The binder, a nanobody, covers a largely helical surface of a rhodanese domain-containing protein from jawed vertebrates (Gnathostomata). This surface joins the N-terminal helix and the loop after it to a helix near the C-terminus, and it mixes nonpolar side chains with polar and charged ones. Every structure and binding effect described here is predicted by computation, not measured.

Target sequence: MADCLILNVFCVDSEVSYKQLKTMFPSSSIQLFDVRNPDEFEAGHIPGSTNVPLGELQEALRLSSDQFKQRFGVRAPHKEDSSIVVYCQRGRRSATALDIMWALGFSRARHYAGGYSDWVQREEQ

Starting nanobody sequence: QLQLVESGGGLVQAGGSMRLSCAASRNIHGFAQGWHRQAPGKQRELVAKIGGSSTSYADSVKGRFTISRDNTKNTVYLQMNSLKVEDTAVYYCAAGSPGKKEVYWGQGTQVTVSS

Co-folded model of the target and the binder:
């Protein structure tokens, strides 16, 4: 949100903070996707997240609901869903993921820009 | 690099209508898009925006202006009806990447509403 003023006309709520993310966990409605590589995900990830690597994201979002569930173990996101959050290590890959999702019609998707690095730091405090 | 070019501005009498166009140099379907205006001596202000299927408008233009887009032509439009002298301004098209936080502006087109 550092440039929300520059994007004032387009300042949709595109980011979530650590605190906002923590408030979303009591609700089982959050759809949290880790777009890092599988090795990174296996080494540690945000609890409750599902790994959808960035290079697979567009193809994954075009799967049928049944195929998506079979492949990832969670329900497929819907274009109107407001609970979609993507993250990566430090925010760069997830910013790309967000733009991919918006181009496919998921215009309520947001990203946790601080990523797993910020998560680990904040959880150790 | 994205380029935006506005067209359709000019002189119109109060009560009249005008349609502005904003052509993009490439595909902008993943961008938020909108129109701003700047009257002499005033700050640039939001007029209308469109993202996904959602639209919103400044209170001063609601019911009179309609934003729309044609994704096959990479073009966004602003239909302006029931124009008032206070709508006189330079109108700017904008497009923004929500993930990359990049905003692109057109050069602007003058709209002059005479009584």
């Amino acid at each position: 949100m550092a440039d929300c003023l520059i994007l004032n006309v387009f300042c949709v709520d595109s980011e979530v903070s650590y605190k906002q993310l923590k408030t979303m966990f009591p609700s089982s409605s959050i759809q949290l996707f880790d777009v890092r590589n599988p090795d990174e995900f296996e080494a540690g990830h945000i609890p409750g997240s599902t790994n959808v690597p960035l290079g697979e994201l567009q193809e994954a979002l075009r799967l049928s609901s049944d195929q998506f569930k079979q492949r990832f173990g969670v329900r497929a996101p819907h274009k109107e869903d407001s609970s979609i959050v993507v993250y990566c290590q430090r925010g760069r890959r997830s910013a790309t993921a967000l733009d991919i999702m918006w181009a496919l019609g998921f215009s309520r998707a947001r990203h946790y820009a601080g990523g797993y690095s910020d998560w680990v730091q904040r959880e150790e405090q | 690099q994205l380029q935006l070019v506005e067209s359709g501005g000019g002189l119109v009498q109060a009560g009249g209508s005008m349609r502005l166009s904003c052509a993009a140099s490439r595909n902008i379907h993943g961008f938020a898009q909108g129109w701003h205006r700047q009257a002499p001596g005033k700050q640039r202000e939001l007029v209308a925006k469109i993202g996904g299927s959602s639209t919103s408008y400044a209170d001063s233009v609601k019911g009179r202006f309609t934003i729309s887009r044609d994704n096959t032509k990479n073009t966004v439009y602003l239909q302006m009806n029931s124009l008032k002298v206070e709508d006189t301004a330079v109108y700017y098209c904008a497009a923004g990447s929500p993930g990359k936080k990049e905003v692109y502006w057109g050069q602007g087109t003058q709209v002059t509403v005479s009584s």

Residues are numbered sequentially along each chain, not by an antibody scheme. Each variant is made from, and compared with, the best design so far, called the incumbent.

## Variant 1: A32->M/P98->R

The binder gains longer side chains in CDR1 and CDR3. The starting design has no reliable placement on the target, so neither A32 nor P98 has contacts to report. The pair is predicted to weaken binding and is dropped. The variant cannot be placed reliably either, which leaves the result without a structural explanation.

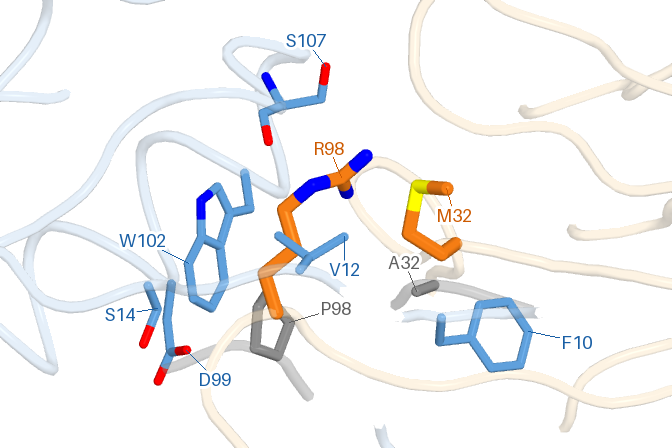
A32->M/P98->R near target F10, D99 and W102, with old side chains in gray, new ones in orange and target residues in blue. Here and below, any dashes link polar atoms that lie close in one sampled model; some don't hold up in repeat predictions, and the text doesn't count them.

## Variant 2: H29->F

Phenylalanine replaces binder H29 in CDR1, a residue with no assignable partner. Predicted binding is about the same, and the starting design remains the incumbent. With the docking still uncertain, the result says little about what this position prefers.

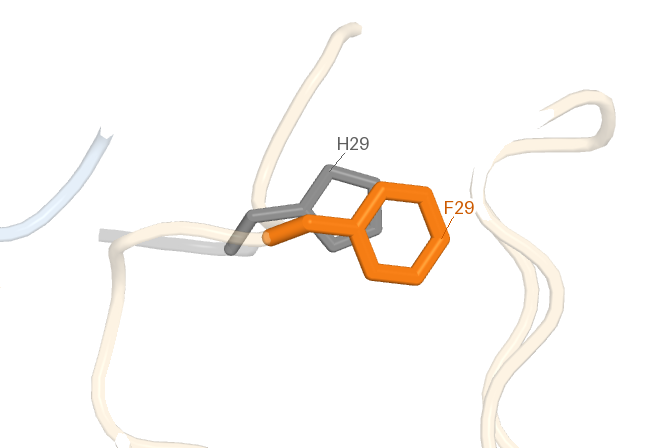
H29->F, with no target residue close enough to be drawn.

## Variant 3: K49->W/G51->I

Hydrophobic side chains replace binder K49 and G51 in CDR2, whose contacts are likewise undefined. The modelled interface improves, and the variant becomes the incumbent.

The nanobody now takes up a definite position. Its W49 lies against target F10 and V12 and hydrogen-bonds to the F10 backbone, while its I51 meets target V12, W102 and S107. Burial of these largely nonpolar groups probably anchors the complex, although the share of each mutation is unknown.

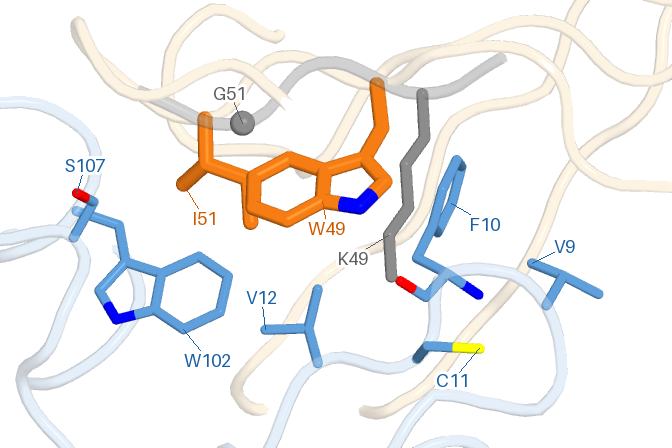
K49->W/G51->I beside target F10, V12, W102 and S107.

## Variant 4: G30->Y/A32->I

Both mutations enlarge CDR1 residues. Binder G30 only grazes target D99, W102 and A103, and binder A32 rests on target F10. The variant is predicted to bind more tightly and is carried forward.

Binder Y30 lies along target D99, I100 and A103 and hydrogen-bonds to Q58. Binder I32 spans target F10 and W102, as suits a branched aliphatic side chain among aromatic rings. The nanobody shifts, losing its CDR2 contacts with target V12 and a hydrogen bond from framework H36 to the target V9 backbone. The added CDR1 contacts appear to outweigh these losses.

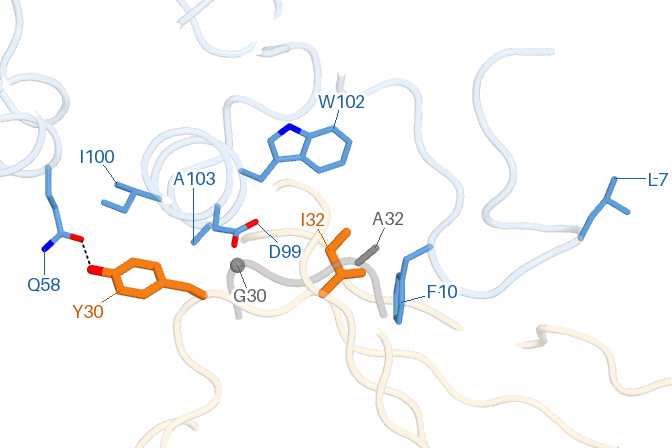
G30->Y/A32->I with target F10, Q58, D99, I100, W102 and A103.

## Variant 5: S56->D

This mutation puts a negative charge at binder S56, a CDR2 residue with no persistent target contact. Predicted binding is essentially unchanged, and serine stays. The aspartate also finds no partner, which probably explains the indifference, although binder H36 picks up a contact with target I6.

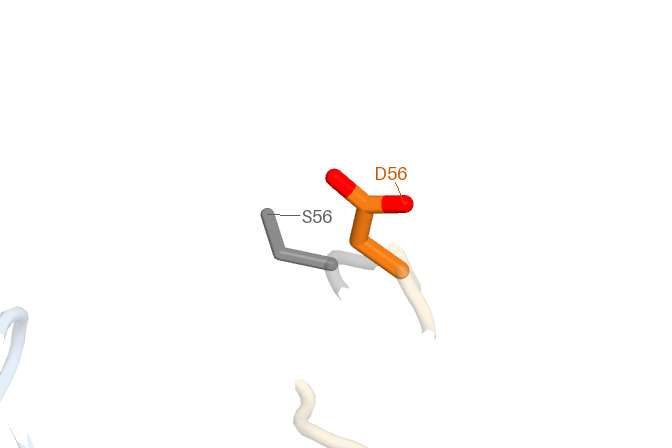
S56->D, with no target residue near enough to appear.

## Variant 6: H29->F

Phenylalanine is tried again at binder H29, which now brushes target Q58 and A103. This time the mutation is predicted to strengthen binding, and it is kept.

Binder F29 settles against target A103 and L104, a nonpolar patch that plausibly suits a phenyl ring better than the more polar imidazole. The contrast with variant 2 suggests that the mutation pays only once other residues hold CDR1 against the target.

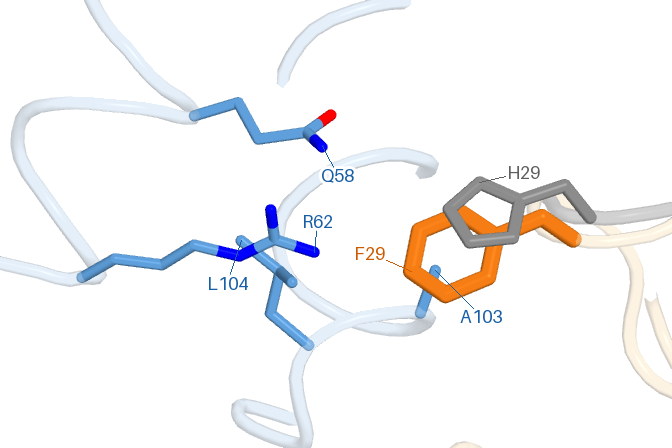
H29->F near target Q58, R62, A103 and L104.

## Variant 7: I51->A/K101->S

Two binder side chains are shortened: I51, which contacts target W102, and K101 in CDR3, which forms a salt bridge with target E15. The modelled interface deteriorates, and the incumbent stands.

Binder A51 still reaches target W102, but S101 loses the salt bridge and only skims target I6 and L7. The nanobody moves, gaining contact with target V9 and A103 while losing packing on Q58 and L7. The lost charge pair and the smaller nonpolar surface at position 51 are both plausible causes.

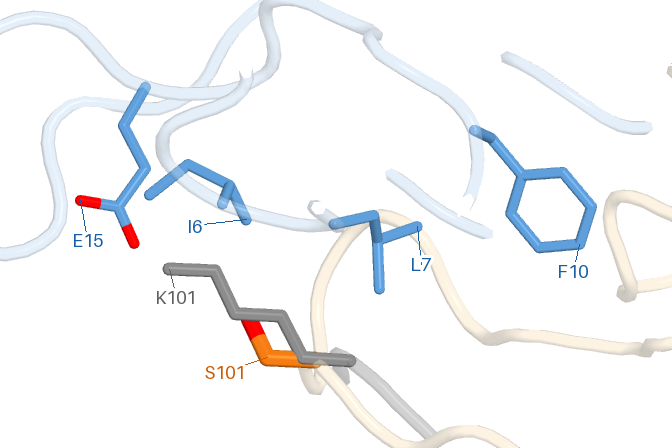
K101->S with target I6, L7, F10 and E15.

## Variant 8: F29->L/G96->P

Leucine replaces binder F29, which sits on target A103 and L104, and proline replaces CDR3 residue G96, which lightly touches target F10. The variant is predicted to bind far more weakly and is discarded.

No dependable binding geometry remains. Proline restricts the backbone and may distort CDR3, but its effect cannot be separated from the loss of the aromatic ring at position 29.

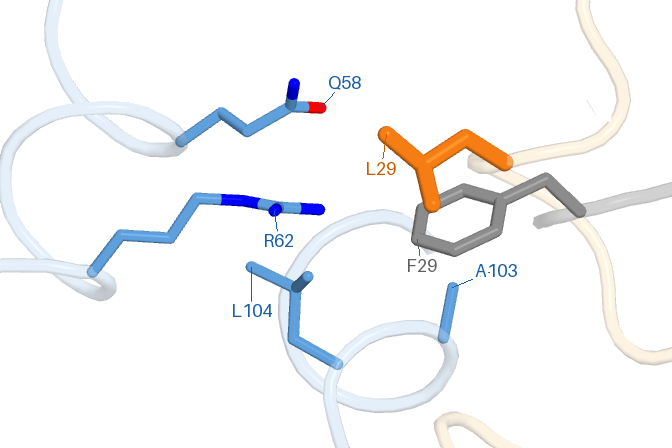
F29->L near target Q58, R62, A103 and L104.

## Variant 9: W49->V/G99->W/K100->L

In the incumbent, binder W49 makes only marginal contact with target L7. In CDR3, the backbone of G99 hydrogen-bonds to target D99, and K100 leans on target T96. Replacing all three is expected to hurt binding severely, and none of the mutations is kept.

The nanobody again has no trustworthy placement, so contacts cannot identify the cause. One possibility is that tryptophan is too bulky where glycine brings the loop close to the target helix.

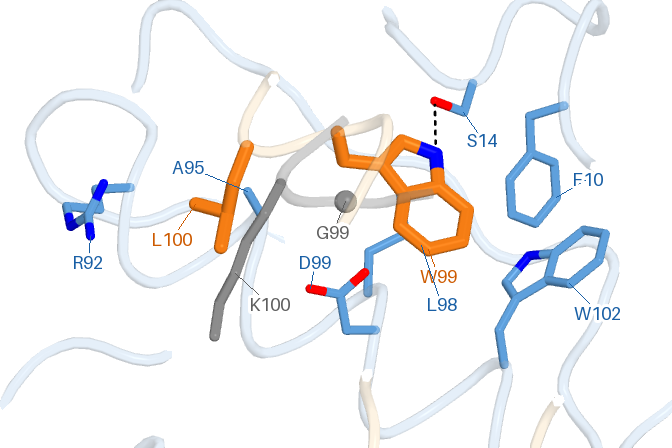
G99->W/K100->L near target R92, A95, L98, D99 and W102.

## Variant 10: S56->D

Binder S56 still has no lasting contact when aspartate is retested, now with F29 present. The mutation is again neutral for predicted binding and is not adopted.

D56 engages nothing on the target, consistent with a position outside the interface. Contacts of binder F29 with target L104 and binder K100 with target T96 disappear, which suggests that neither is essential.

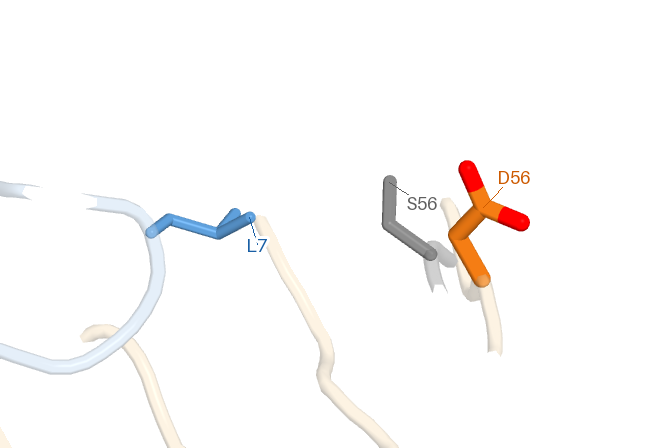
S56->D with target L7.

## Variant 11: W49->K/G96->A/G99->S

Binder position 49 returns to lysine, and two CDR3 glycines gain small side chains. Beforehand, W49 and G96 make glancing contact with target L7 and F10, respectively, and G99 bonds through its backbone to target D99. Together the mutations are predicted to strengthen binding, giving a new incumbent.

In a shifted complex, binder K49 hydrogen-bonds to the backbone of target F10 and C11 and lies against F10 and V12. Binder A96 also contacts F10. Binder S99 keeps the backbone bond, adds a side-chain hydrogen bond to target D99 and touches target A95. Framework H36 bonds to the target V9 backbone, while some packing on target L7, Q58 and L104 is lost.

Lysine suits exposed backbone carbonyls and serine suits a carboxylate, so the added hydrogen bonds are a likely source of the gain. Tryptophan at 49 is evidently dispensable, despite arriving in a favorable pair.

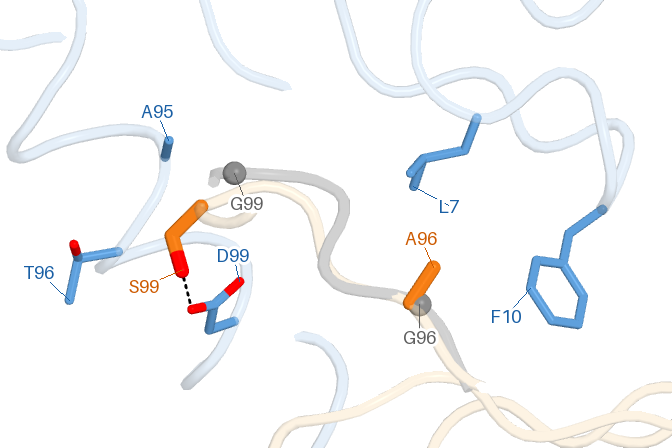
G96->A/G99->S with target F10, A95, T96 and D99, the old binder being laid onto the new pose.

## Variant 12: Y30->F/S97->T

Binder Y30 loses its hydroxyl, and S97 in CDR3 gains a methyl group. The tyrosine hydrogen-bonds to target Q58 and covers D99, I100 and A103, whereas the serine scarcely reaches target L7 and D99. Weaker binding is predicted, so the incumbent is retained.

Binder F30 keeps only target A103, and T97 presses on target D99. The nanobody repositions, gaining CDR3 contacts with target N8, S14 and E15 but losing those of F29 with target A103 and K49 with target C11 and V12. The bond to Q58 may hold the ring in place, although this variant does not isolate the hydroxyl.

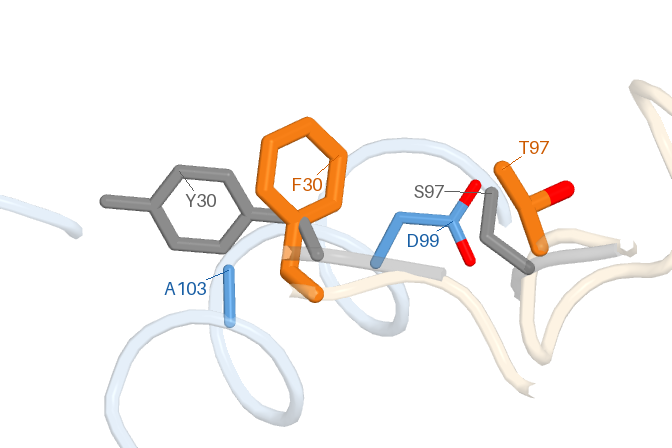
Y30->F/S97->T with target D99 and A103, the old binder being laid onto the new pose.

## Variant 13: Q33->L/P98->L/E102->R

Binder Q33 in CDR1 is at the edge of contact with target F10. In CDR3, P98 sits among target L7, A95, L98, D99 and W102, and E102 has no stable partner. The combination is expected to help binding and becomes the incumbent.

Binder L98 contacts target D3, I6, A95, L98, W102 and H111, and its backbone hydrogen-bonds to D99. Nearby, binder S97 gains a hydrogen bond to target D99, S99 reaches target T96, and K101 meets target A2. Binder L33 and R102 engage no more than their predecessors did. Better filling of a mostly hydrophobic pocket by leucine 98 is therefore the likeliest explanation, though the other mutations could act through loop shape or overall charge.

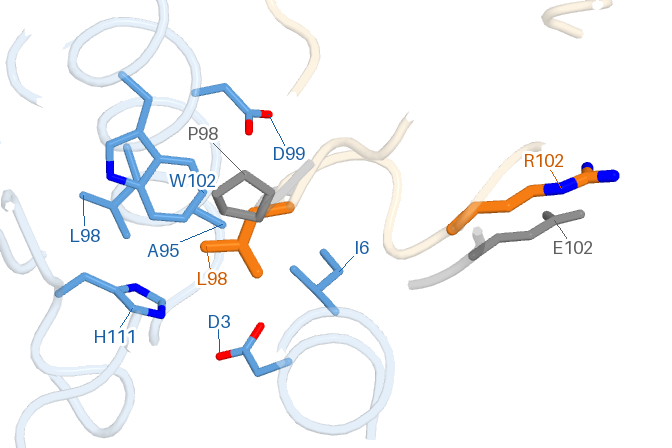
P98->L/E102->R with target D3, I6, A95, L98, D99, W102 and H111.

## Variant 14: L33->P/A95->L/S99->F

Binder L33 and CDR3 residue A95 each graze target F10, while binder S99 hydrogen-bonds to target D99 and contacts target A95 and T96. With all three replaced, the modelled interface deteriorates sharply, and the variant is rejected.

Binder F99 retains the backbone bond and target T96 but loses the side-chain bond to D99. Binder P33 stays marginal, and L95 has no consistent contact. CDR3 loses its hold on target A2, D3 and H111, and new backbone bonds from CDR2 to target S107 do not compensate. Besides the missing hydroxyl, proline or the larger residue at 95 may disturb the nanobody's own fold.

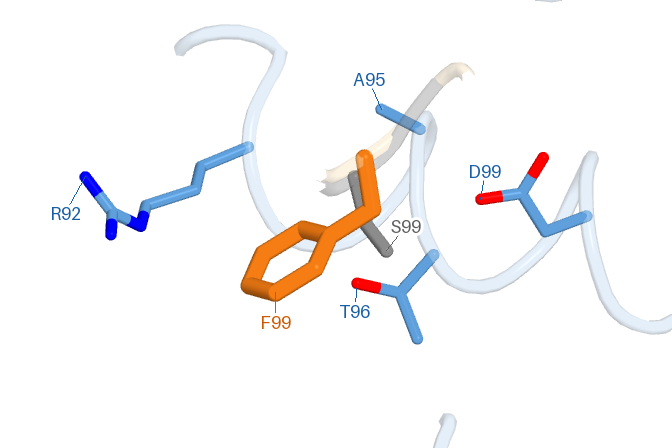
S99->F beside target R92, A95, T96 and D99.

## Variant 15: A96->G/S97->T

Binder A96 touches target I6 and F10, and binder S97 hydrogen-bonds to target D99. Mutating both leaves predicted binding about level, and the incumbent stays.

G96 makes little contact with target F10, and T97 trades the hydrogen bond for packing on target D99. Binder V103 gains target F10 and binder L98 gains target S14, perhaps offsetting lost contacts with target D3, I6 and S107. This tolerance of threonine points toward Y30->F as the more costly mutation in variant 12.

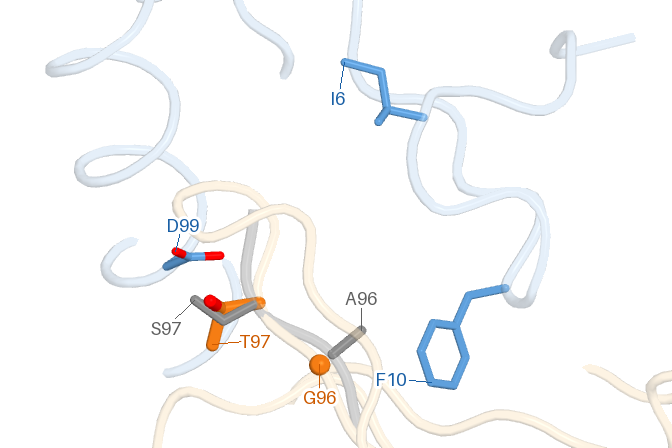
A96->G/S97->T with target I6, F10 and D99.

## Variant 16: Y30->G

This reversion removes the side chain of binder Y30, which bonds to target Q58 and lies over I100 and A103. It is predicted to weaken binding greatly, so tyrosine is retained.

G30 merely brushes target D99 and A103. Although binder H36 gains contact with target F10, binder K49 loses its bond to the F10 backbone, and binder I51 and L98 lose target S107 and D3, respectively. This single mutation isolates the importance of Y30, which appears to steady the interface well beyond its own contacts.

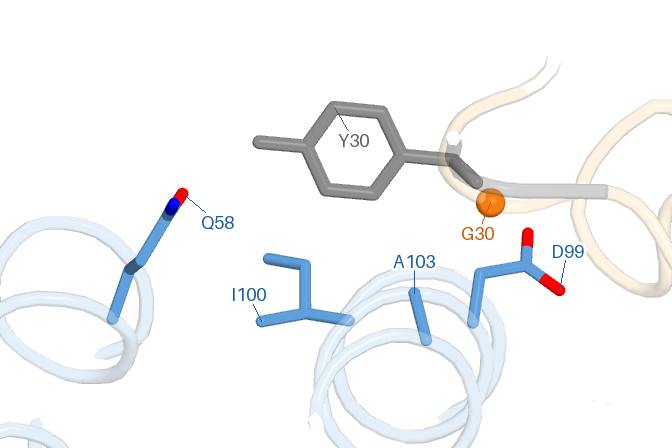
Y30->G with target Q58, D99, I100 and A103.

## The resulting design

Variant 13 is the best design overall. It has a confidently modelled interface and is predicted to bind far more tightly than the start, from which it differs by H29->F/G30->Y/A32->I/Q33->L/G51->I/G96->A/P98->L/G99->S/E102->R.

Final nanobody sequence: QLQLVESGGGLVQAGGSMRLSCAASRNIFYFILGWHRQAPGKQRELVAKIIGSSTSYADSVKGRFTISRDNTKNTVYLQMNSLKVEDTAVYYCAAASLSKKRVYWGQGTQVTVSS

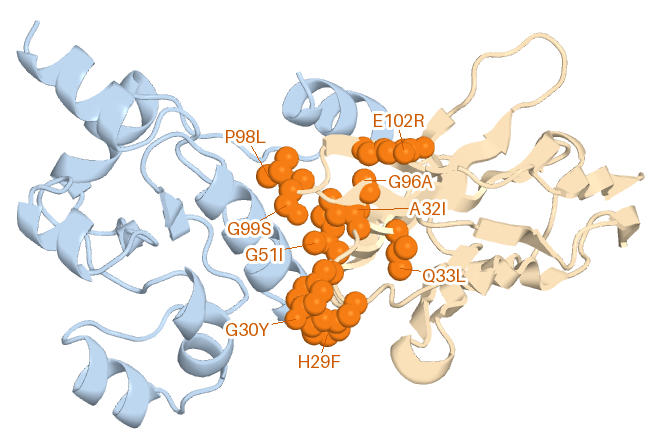
The whole final complex, with the target in pale blue, the binder in pale orange and side chains that differ from the start as orange spheres.

## What the predictions favor

The clearest preferences are in CDR1: tyrosine at binder position 30, covering target I100 and A103 while bonding to Q58, and phenylalanine at 29 beside target A103. Other preferences rest on combined mutations and modelled contacts. Target F10, W102 and their neighbors favor aliphatic partners, supplied by binder I32, I51 and L98. Target D99 favors a small hydrogen-bond donor at binder position 99, and the backbone of target F10 and C11 accommodates lysine at 49. Framework residues H36, L46 and W105 complete the cover of target V9 to C11.

Binder position 56 is indifferent to aspartate, and 96 and 97 tolerate a paired change to glycine and threonine. The predictions argue against removing the Y30 ring and, less certainly, its hydroxyl. Bulky aromatics at 99, proline at 33 or 96, and shortening of I51 together with K101 are also best avoided, although each of these mutations was tested only alongside others.